The target is RNA polymerase subunit sigma-70 from Actinomycetes, possibly just one domain of it.

Target sequence: MATRPLISLLHPDVVLHADALAVPKARPVVVRGAQTVAKSATAAASRAQFTGLALVNGLPGLAMLRHGRLCLVLTFTVTDGLITEIDVIGDPARLAALDLAVPEA

Starting minibinder: MLRFRREGNRLIIEVSPERRIVIDLSRWRRVSASDGEEIERRLRTAFTEEEREAARVLRRAALGQ

The predicted pose of the binder on its target:
């Protein structure tokens, strides 16, 4: 685990939004606070077989895949040097609307 | 202190005052969200060392690693 430096990148009042199709209970979720947000994001990532860097609407984000299917995308809002918002996108219509880019081999 | 900036074909990720990661976007291509096998293949195989470092930074920040 990248121990100390990780938590310093999340704003203490960071907010995570997950749409209904990004979570097992099929309800939108809002989570606040750096430790709770990190736990929620980690739980989402544990269900993916692969998580990697992508450009999402021109900015760095994470793509999460299962069985060769894009399941979730995480976007990050940075304010004053810290992550203040994370949006977890699982709705297929929202995923299809994203401007996604990946590196060419 | 984290900051994302675009300068032409460069995406600059500032991790701290002394550490920045520069990604050359000229190699990056748009993909369809419906093409998950292509996305996974590129993300597993196509990163430069700078791009791998950026991925590590974001995973650590977002995923509690």
């Amino acid at each position: 685990m990248a121990t100390r430096p990780l938590i310093s990148l999340l704003h203490p009042d960071v907010v995570l939004h997950a749409d209904a199709l990004a979570v097992p209970k099929a309800r939108p979720v809002v989570v606040r606070g750096a430790q709770t947000v990190a736990k929620s994001a980690t739980a989402a990532a544990s269900r993916a077989q692969f998580t990697g860097l992508a450009l999402v609407n021109g900015l760095p984000g994470l793509a999460m895949l299962r069985h060769g299917r894009l399941c979730l995308v995480l976007t990050f809002t940075v304010t004053d040097g810290l992550i203040t918002e994370i949006d977890v996108i699982g709705d297929p219509a929202r995923l299809a609307a994203l401007d996604l880019a990946v590196p060419e081999a | 202190m984290l900051r994302f900036r675009r300068e032409g074909n460069r995406l600059i990720i500032e991790v701290s005052p002394e550490r920045r990661i520069v990604i050359d976007l000229s190699r990056w291509r748009r993909v369809s969200a419906s093409d998950g096998e292509e996305i996974e293949r590129r993300l597993r195989t196509a990163f430069t060392e700078e791009e791998r470092e950026a991925a590590r930074v974001l995973r650590r920040a977002a995923l509690g690693q």

All structures and binding effects described here came from computer prediction, and none was measured in a lab.

The first step was Arg29Lys, in the binder's fourth strand. Arg29 made a backbone hydrogen bond with target Val102 and a salt bridge with target Glu104. Binding-wise, the variant was predicted to be unchanged, so the starting design remained the current lead. Lysine kept the backbone bond and still touched Glu104 but lost the salt bridge, which suggests that the charge pair contributed little.

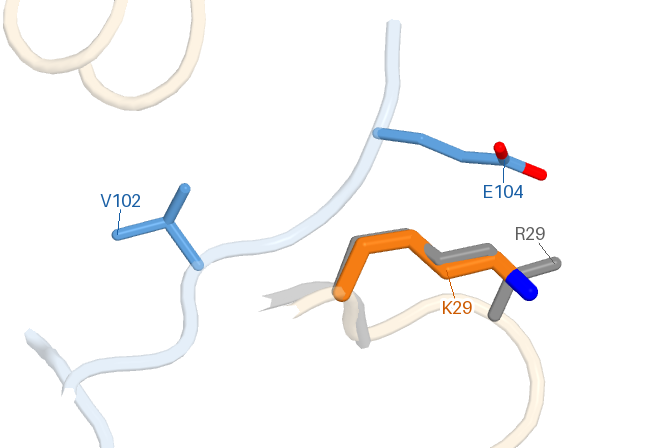
Arg29Lys beside target Val102 and Glu104, with the old side chain gray, the new one orange and target residues blue. In every panel, a dashed line is a polar contact in that particular model; a bond that most other predictions lack is treated as absent in the text.

Next came Arg44Val/Ala54Trp. Arg44, in the binder's first helix, rested on target Phe50, while Ala54, in the second, only grazed target Leu53. Here the pair sharply lowered predicted binding and was dropped. Valine still met Phe50 and tryptophan reached Leu53 and Pro60, but binder Leu25 lost target Leu55. The big indole may have crowded its neighbors, though neither substitution was tested alone.

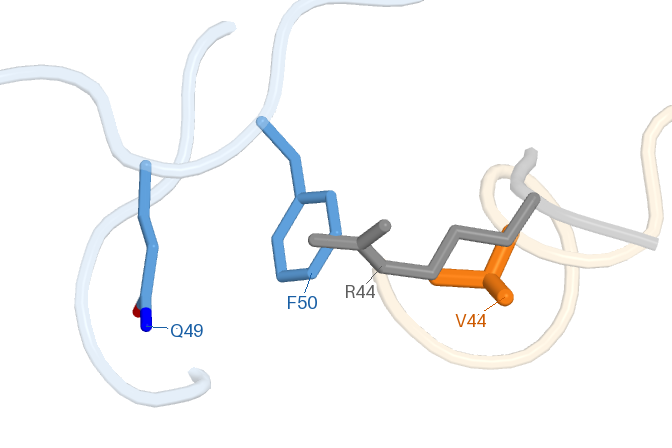
Arg44Val near target Gln49 and Phe50.

Step three was Leu2Ile/Trp28Tyr. Leu2, near the binder's N-terminus, touched target Leu9, Val78 and Ile83 and hydrogen-bonded to the Gly81 backbone. Trp28, in the fourth strand, lay against target Leu53 through Leu55 and Ala101 through Pro103. The resulting binder was expected to grip just as firmly as the current lead and was not kept. Tyrosine covered the same patch as tryptophan, whereas isoleucine touched only Gly81.

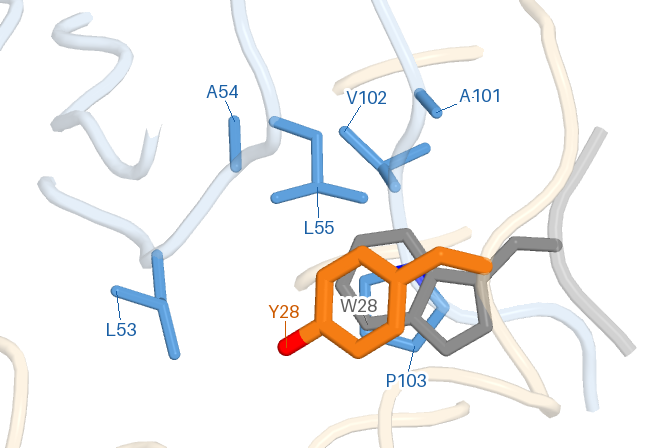
Trp28Tyr among target Leu53, Ala54, Leu55 and Ala101 through Pro103.

Trp28Tyr was then tried alone, against that same largely nonpolar patch. Predicted binding improved, and this became the current lead. Tyrosine gave up Ala54 but held the rest, and the backbone bond to target Gly81 passed from binder Leu2 to Arg3. The smaller ring may sit more comfortably between the two target strands. In hindsight, Leu2Ile had probably cancelled this benefit.

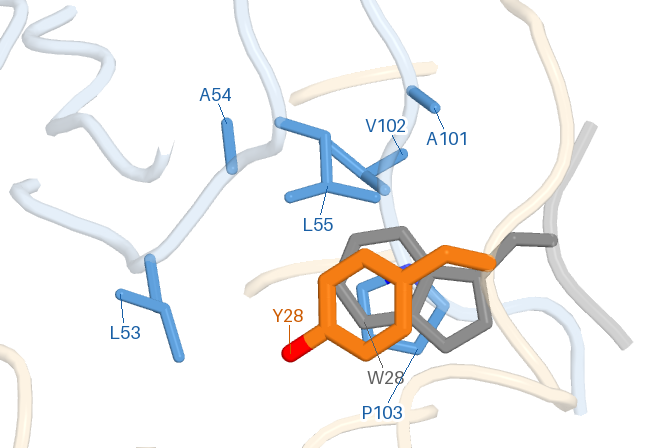
Trp28Tyr with target Leu53 through Leu55 and Ala101 through Pro103.

Arg44Ile/Leu63Tyr followed. Arg44 lay on target Phe50, and Leu63, at the end of the binder's second helix, touched target Thr42, Ala45 and Leu74. Here the pair kept modelled binding steady, and the lead stayed as it was. Isoleucine maintained the Phe50 contact, and tyrosine traded Leu74 for Ala41. Both positions seemed to have some latitude.

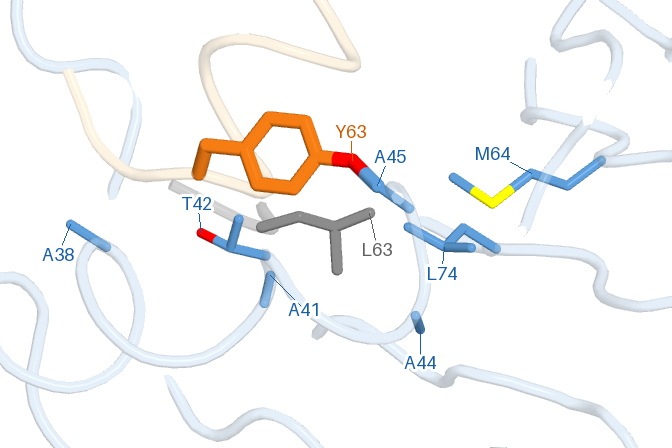
Leu63Tyr near target Ala41, Thr42, Ala45 and Leu74.

Step six combined Arg44Tyr/Leu58Trp. Arg44 again started on target Phe50, while Leu58, in the second helix, sat against target Leu62 and Phe76. This yielded a binder predicted to grip far less firmly than the current lead, and it was discarded. Tyrosine kept Phe50, and tryptophan added target Leu53 and Pro60 to leucine's partners. Since position 44 had already tolerated a change, I suspect the indole was too bulky for this hydrophobic site, despite touching more of it.

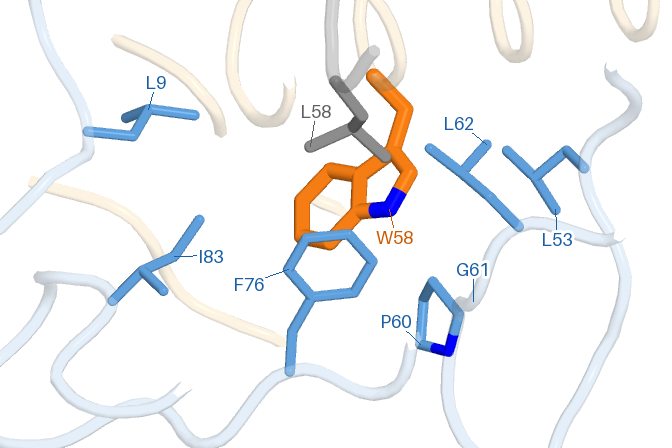
Leu58Trp among target Leu53, Pro60, Leu62 and Phe76.

In Arg3Ser/Glu40His, the first-strand arginine had touched target Ile7 and Leu82 and hydrogen-bonded to the backbones of Ser8 and Gly81. Glu40, in the first helix, had leaned on target Phe50 and bonded to the Gly68 backbone. Computed binding was unchanged, and neither substitution was retained. Serine merely brushed target Val78, while histidine lay against Phe50 and Leu65. Binder Leu2 took back the Gly81 bond, perhaps making up for some of the loss.

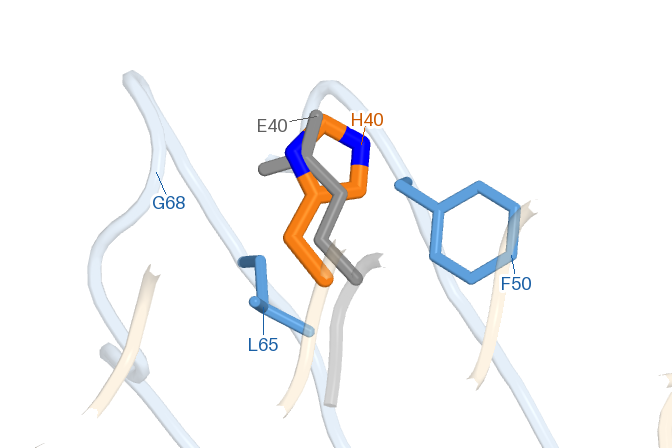
Glu40His with target Phe50, Leu65 and Gly68.

The eighth step was Glu14Asp/Leu25Val. Glu14, in the binder's second strand, skimmed target Ile7 and Leu9, and Leu25, in a loop, touched target Leu55. Here predicted binding held level, leaving the current lead in place. Aspartate made no lasting target contact, but valine still reached Leu55, so a smaller nonpolar side chain apparently sufficed.

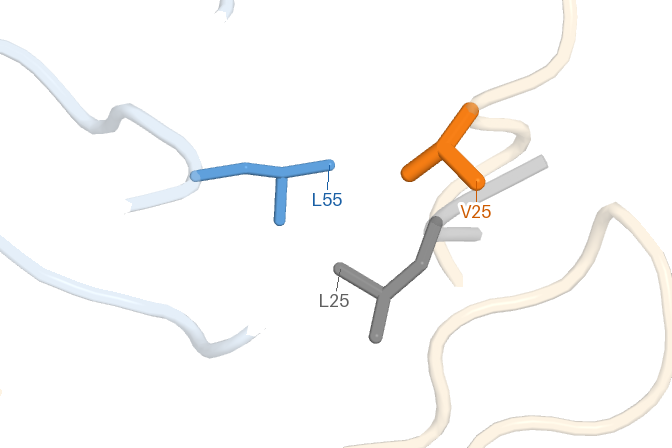
Leu25Val next to target Leu55.

Glu37Ala/Glu51Asp altered an acidic residue in each binder helix. Glu37 made a backbone hydrogen bond with target Gly68, and Glu51 had only glancing contact with target Leu53 and Pro103. The resulting binder was expected to grip more firmly than the current lead, and both substitutions were carried forward. Alanine lost the hydrogen bond, and aspartate stayed as peripheral as glutamate. Elsewhere, binder Arg42 met target Glu104 and binder Ala55 met Leu53. The helices may have settled better, but the contacts do not really explain the gain or show which substitution caused it.

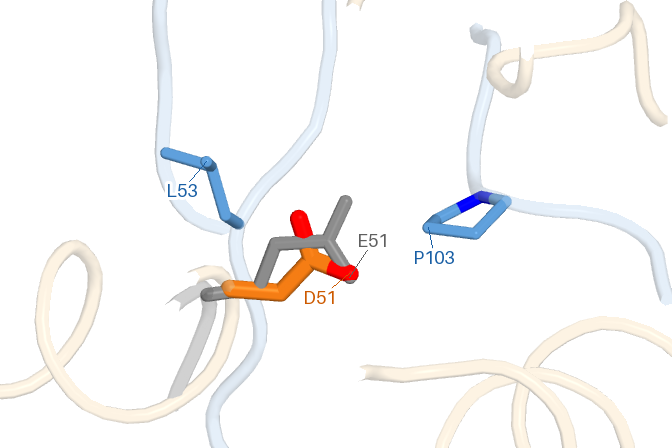
Glu51Asp near target Leu53 and Pro103.

Then came Arg29Tyr/Leu58Ala. Arg29 had its backbone bond to target Val102 and salt bridge to Glu104, and Leu58 nestled against target Leu62 and Phe76. Binding-wise, the variant was predicted to be badly impaired, and it was set aside. Tyrosine kept the backbone bond without the salt bridge, and alanine still bordered Leu62 and Phe76. Losing that bridge had made little difference with lysine, so the likelier cause was a void left by alanine's short side chain, though the tyrosine cannot be cleared.

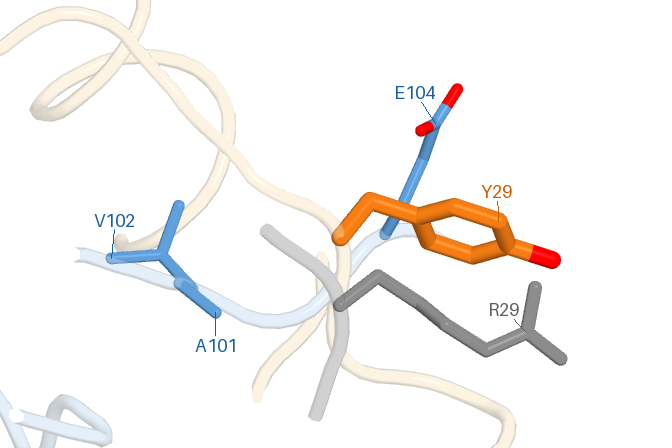
Arg29Tyr beside target Ala101, Val102 and Glu104.

Tyr28Phe removed the hydroxyl from the binder ring lying against target Leu53 through Leu55 and Ala101 through Pro103. Here the substitution kept modelled binding steady, and tyrosine was retained. Phenylalanine touched all the same residues, implying that the ring mattered more than its hydroxyl.

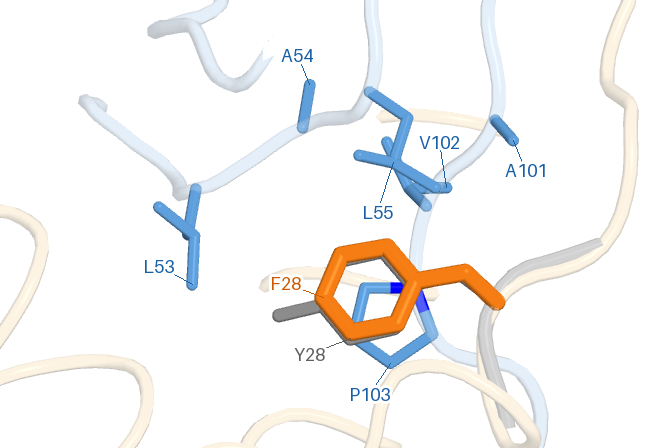
Tyr28Phe among target Leu53 through Leu55 and Ala101 through Pro103.

Step twelve was Phe4Met/Ala61Leu. Phe4, in the first strand, contacted target Pro60, Val78 and Ile83 and made a backbone bond with Gly81. Ala61, in the second helix, hardly reached target Leu10. This gave a binder predicted to grip more firmly, and it became the current lead. Methionine preserved phenylalanine's contacts, while leucine engaged target Leu6, Leu9 and Leu10. Filling out that hydrophobic cluster is a plausible explanation, but the flexible methionine may have helped too.

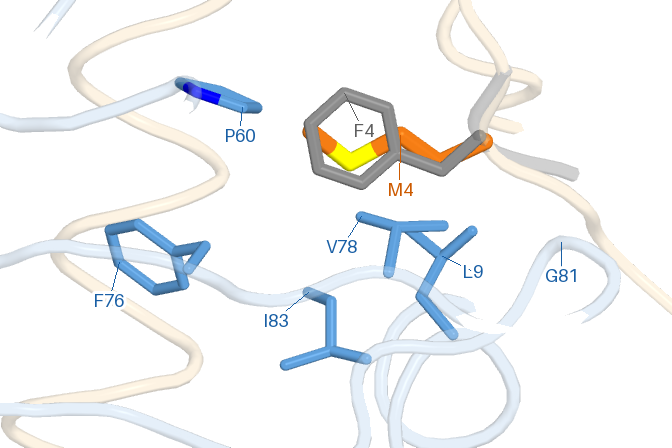
Phe4Met with target Pro60, Val78, Gly81 and Ile83.

Leu2Met/Ile39Thr came next. Leu2 now lay along target Pro5, Leu6 and Leu9, and Ile39, in the first helix, touched target Leu65 and Leu100. Computed binding was severely impaired, so the pair was rejected. Methionine kept leucine's partners and added Ser8. Threonine lost Leu100, and nearby binder residues Glu40 and Leu43 came away from target Phe50. A smaller, polar side chain between leucines may have unsettled the helix, although the pairing leaves that unproven.

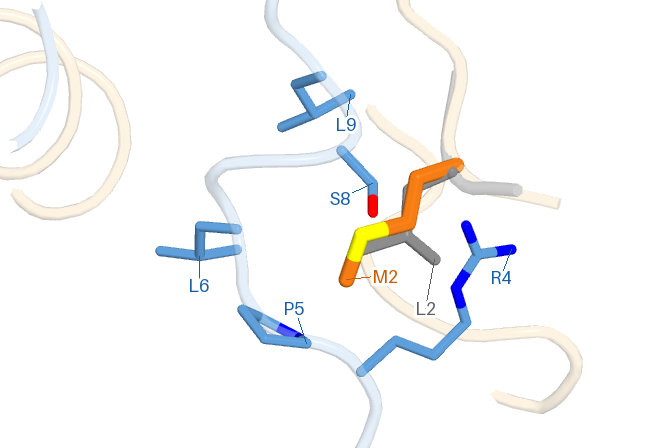
Leu2Met near target Pro5, Leu6, Ser8 and Leu9.

Arg44Phe/Arg59Leu replaced an arginine in each binder helix. Arg44 by now had no persistent target contact, and Arg59 rested on target Met64. Here predicted binding stayed level, and the current lead was kept. Phenylalanine found target Phe50, and leucine touched Leu62 instead of Met64. Extra hydrophobicity at these spots apparently bought nothing overall.

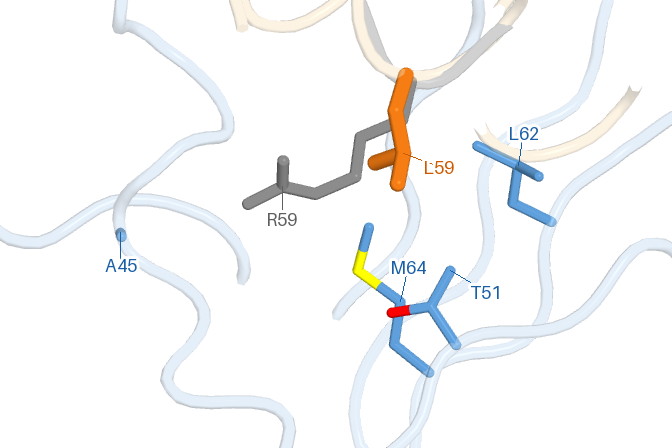
Arg59Leu near target Leu62 and Met64.

Step fifteen was Tyr28Val/Arg59Tyr, with Tyr28 starting in its patch between target Leu53 and Pro103, and Arg59 on target Met64. The resulting binder was expected to grip much less firmly than the current lead and was dropped. Valine lost Leu53 and Ala54. The new tyrosine touched target Ala45, Leu62, Met64 and Leu74 and hydrogen-bonded to the Ala45 backbone, while binder Met4 lost its bond to target Gly81. Valine probably underfilled a site that had accepted every aromatic tried, but the bulk at position 59 could also have displaced the binder.

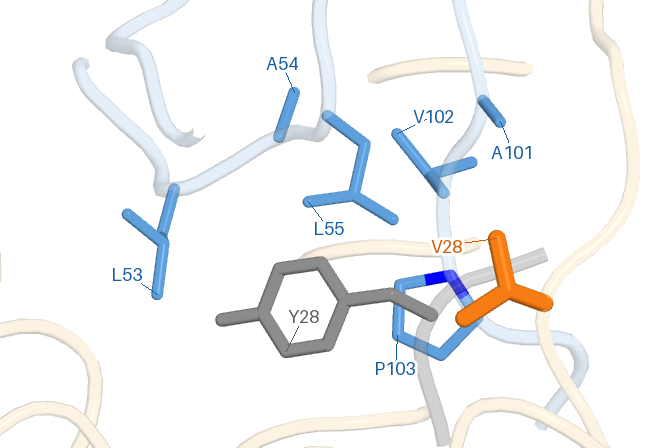
Tyr28Val among target Leu53 through Leu55 and Ala101 through Pro103.

Phe47Leu changed the loop between the binder's helices, where phenylalanine touched target Gly52, Leu53, Val102 and Pro103. Binding-wise, the variant was predicted to be unchanged, and it was not adopted. Leucine kept only Pro103, so the ring's broader coverage seemed dispensable.

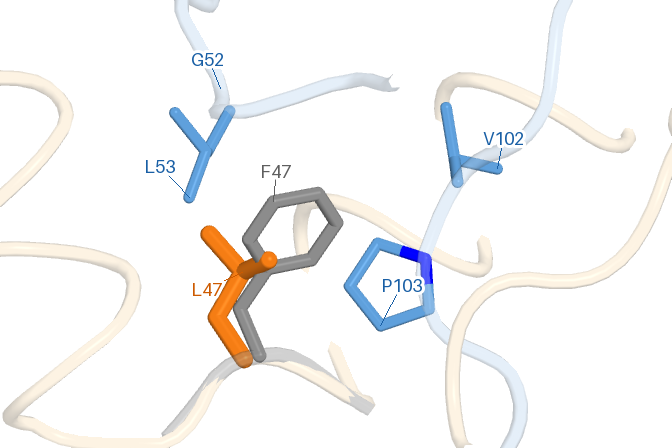
Phe47Leu with target Gly52, Leu53, Val102 and Pro103.

Phe47Met replaced the same ring, again starting against target Gly52, Leu53, Val102 and Pro103. Here too modelled binding held steady, and phenylalanine stayed. Methionine touched only Gly52, while binder Arg42 picked up Pro103 and binder Leu43 picked up Val102. Neighbors may have covered for the missing ring.

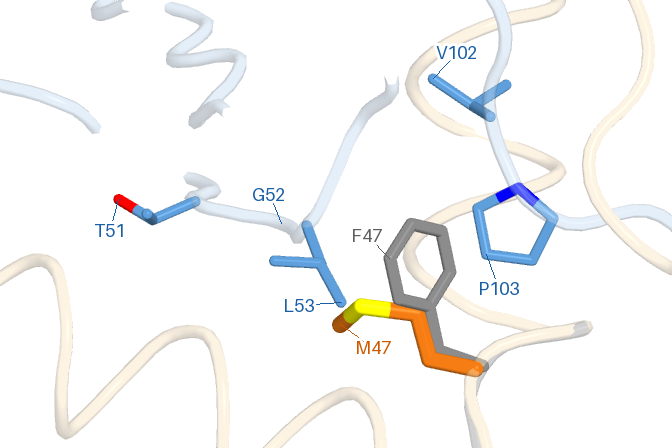
Phe47Met with target Thr51 through Leu53, Val102 and Pro103.

The best design overall carried Phe4Met/Trp28Tyr/Glu37Ala/Glu51Asp/Ala61Leu. It was predicted to bind far better than the starting design, with a confidently modelled interface.

Final sequence: MLRMRREGNRLIIEVSPERRIVIDLSRYRRVSASDGAEIERRLRTAFTEEDREAARVLRRLALGQ

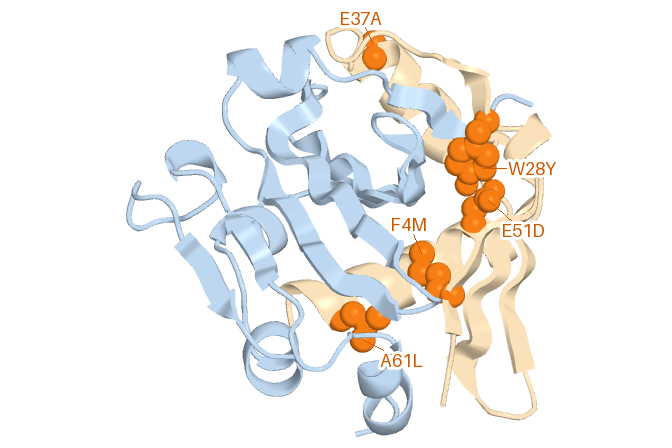
The final complex, with the target pale blue, the binder pale orange and side chains that differ from the start shown as orange spheres.

Taken together, the predictions favored a binder that pairs backbone to backbone with the target and covers its nonpolar surface with well-sized side chains. Binder residues 27, 29 and 31 hydrogen-bonded along target Glu104, Val102 and Leu100, and residue 4 did the same with Gly81. Position 28 did best with tyrosine or phenylalanine against target Leu53, Leu55 and Pro103. The other preferences came from paired substitutions and are less certain: leucine at 58 against target Leu62 and Phe76, isoleucine at 39 against Leu65 and Leu100, and methionine at 4 together with leucine at 61, facing Val78 and Ile83 and the Leu6, Leu9 and Leu10 cluster respectively. Alanine at 37 with aspartate at 51 was also favored, for unclear reasons.

Position 47 accepted other sizeable hydrophobic residues, and the salt bridge from position 29 appeared optional. The likely things to avoid were tryptophan at 54 or 58, small side chains at 28 or 58, a polar one at 39 and isoleucine at 2. Reaching more target residues did not reliably improve predicted binding, and matching each side chain to the available space seemed to count for more.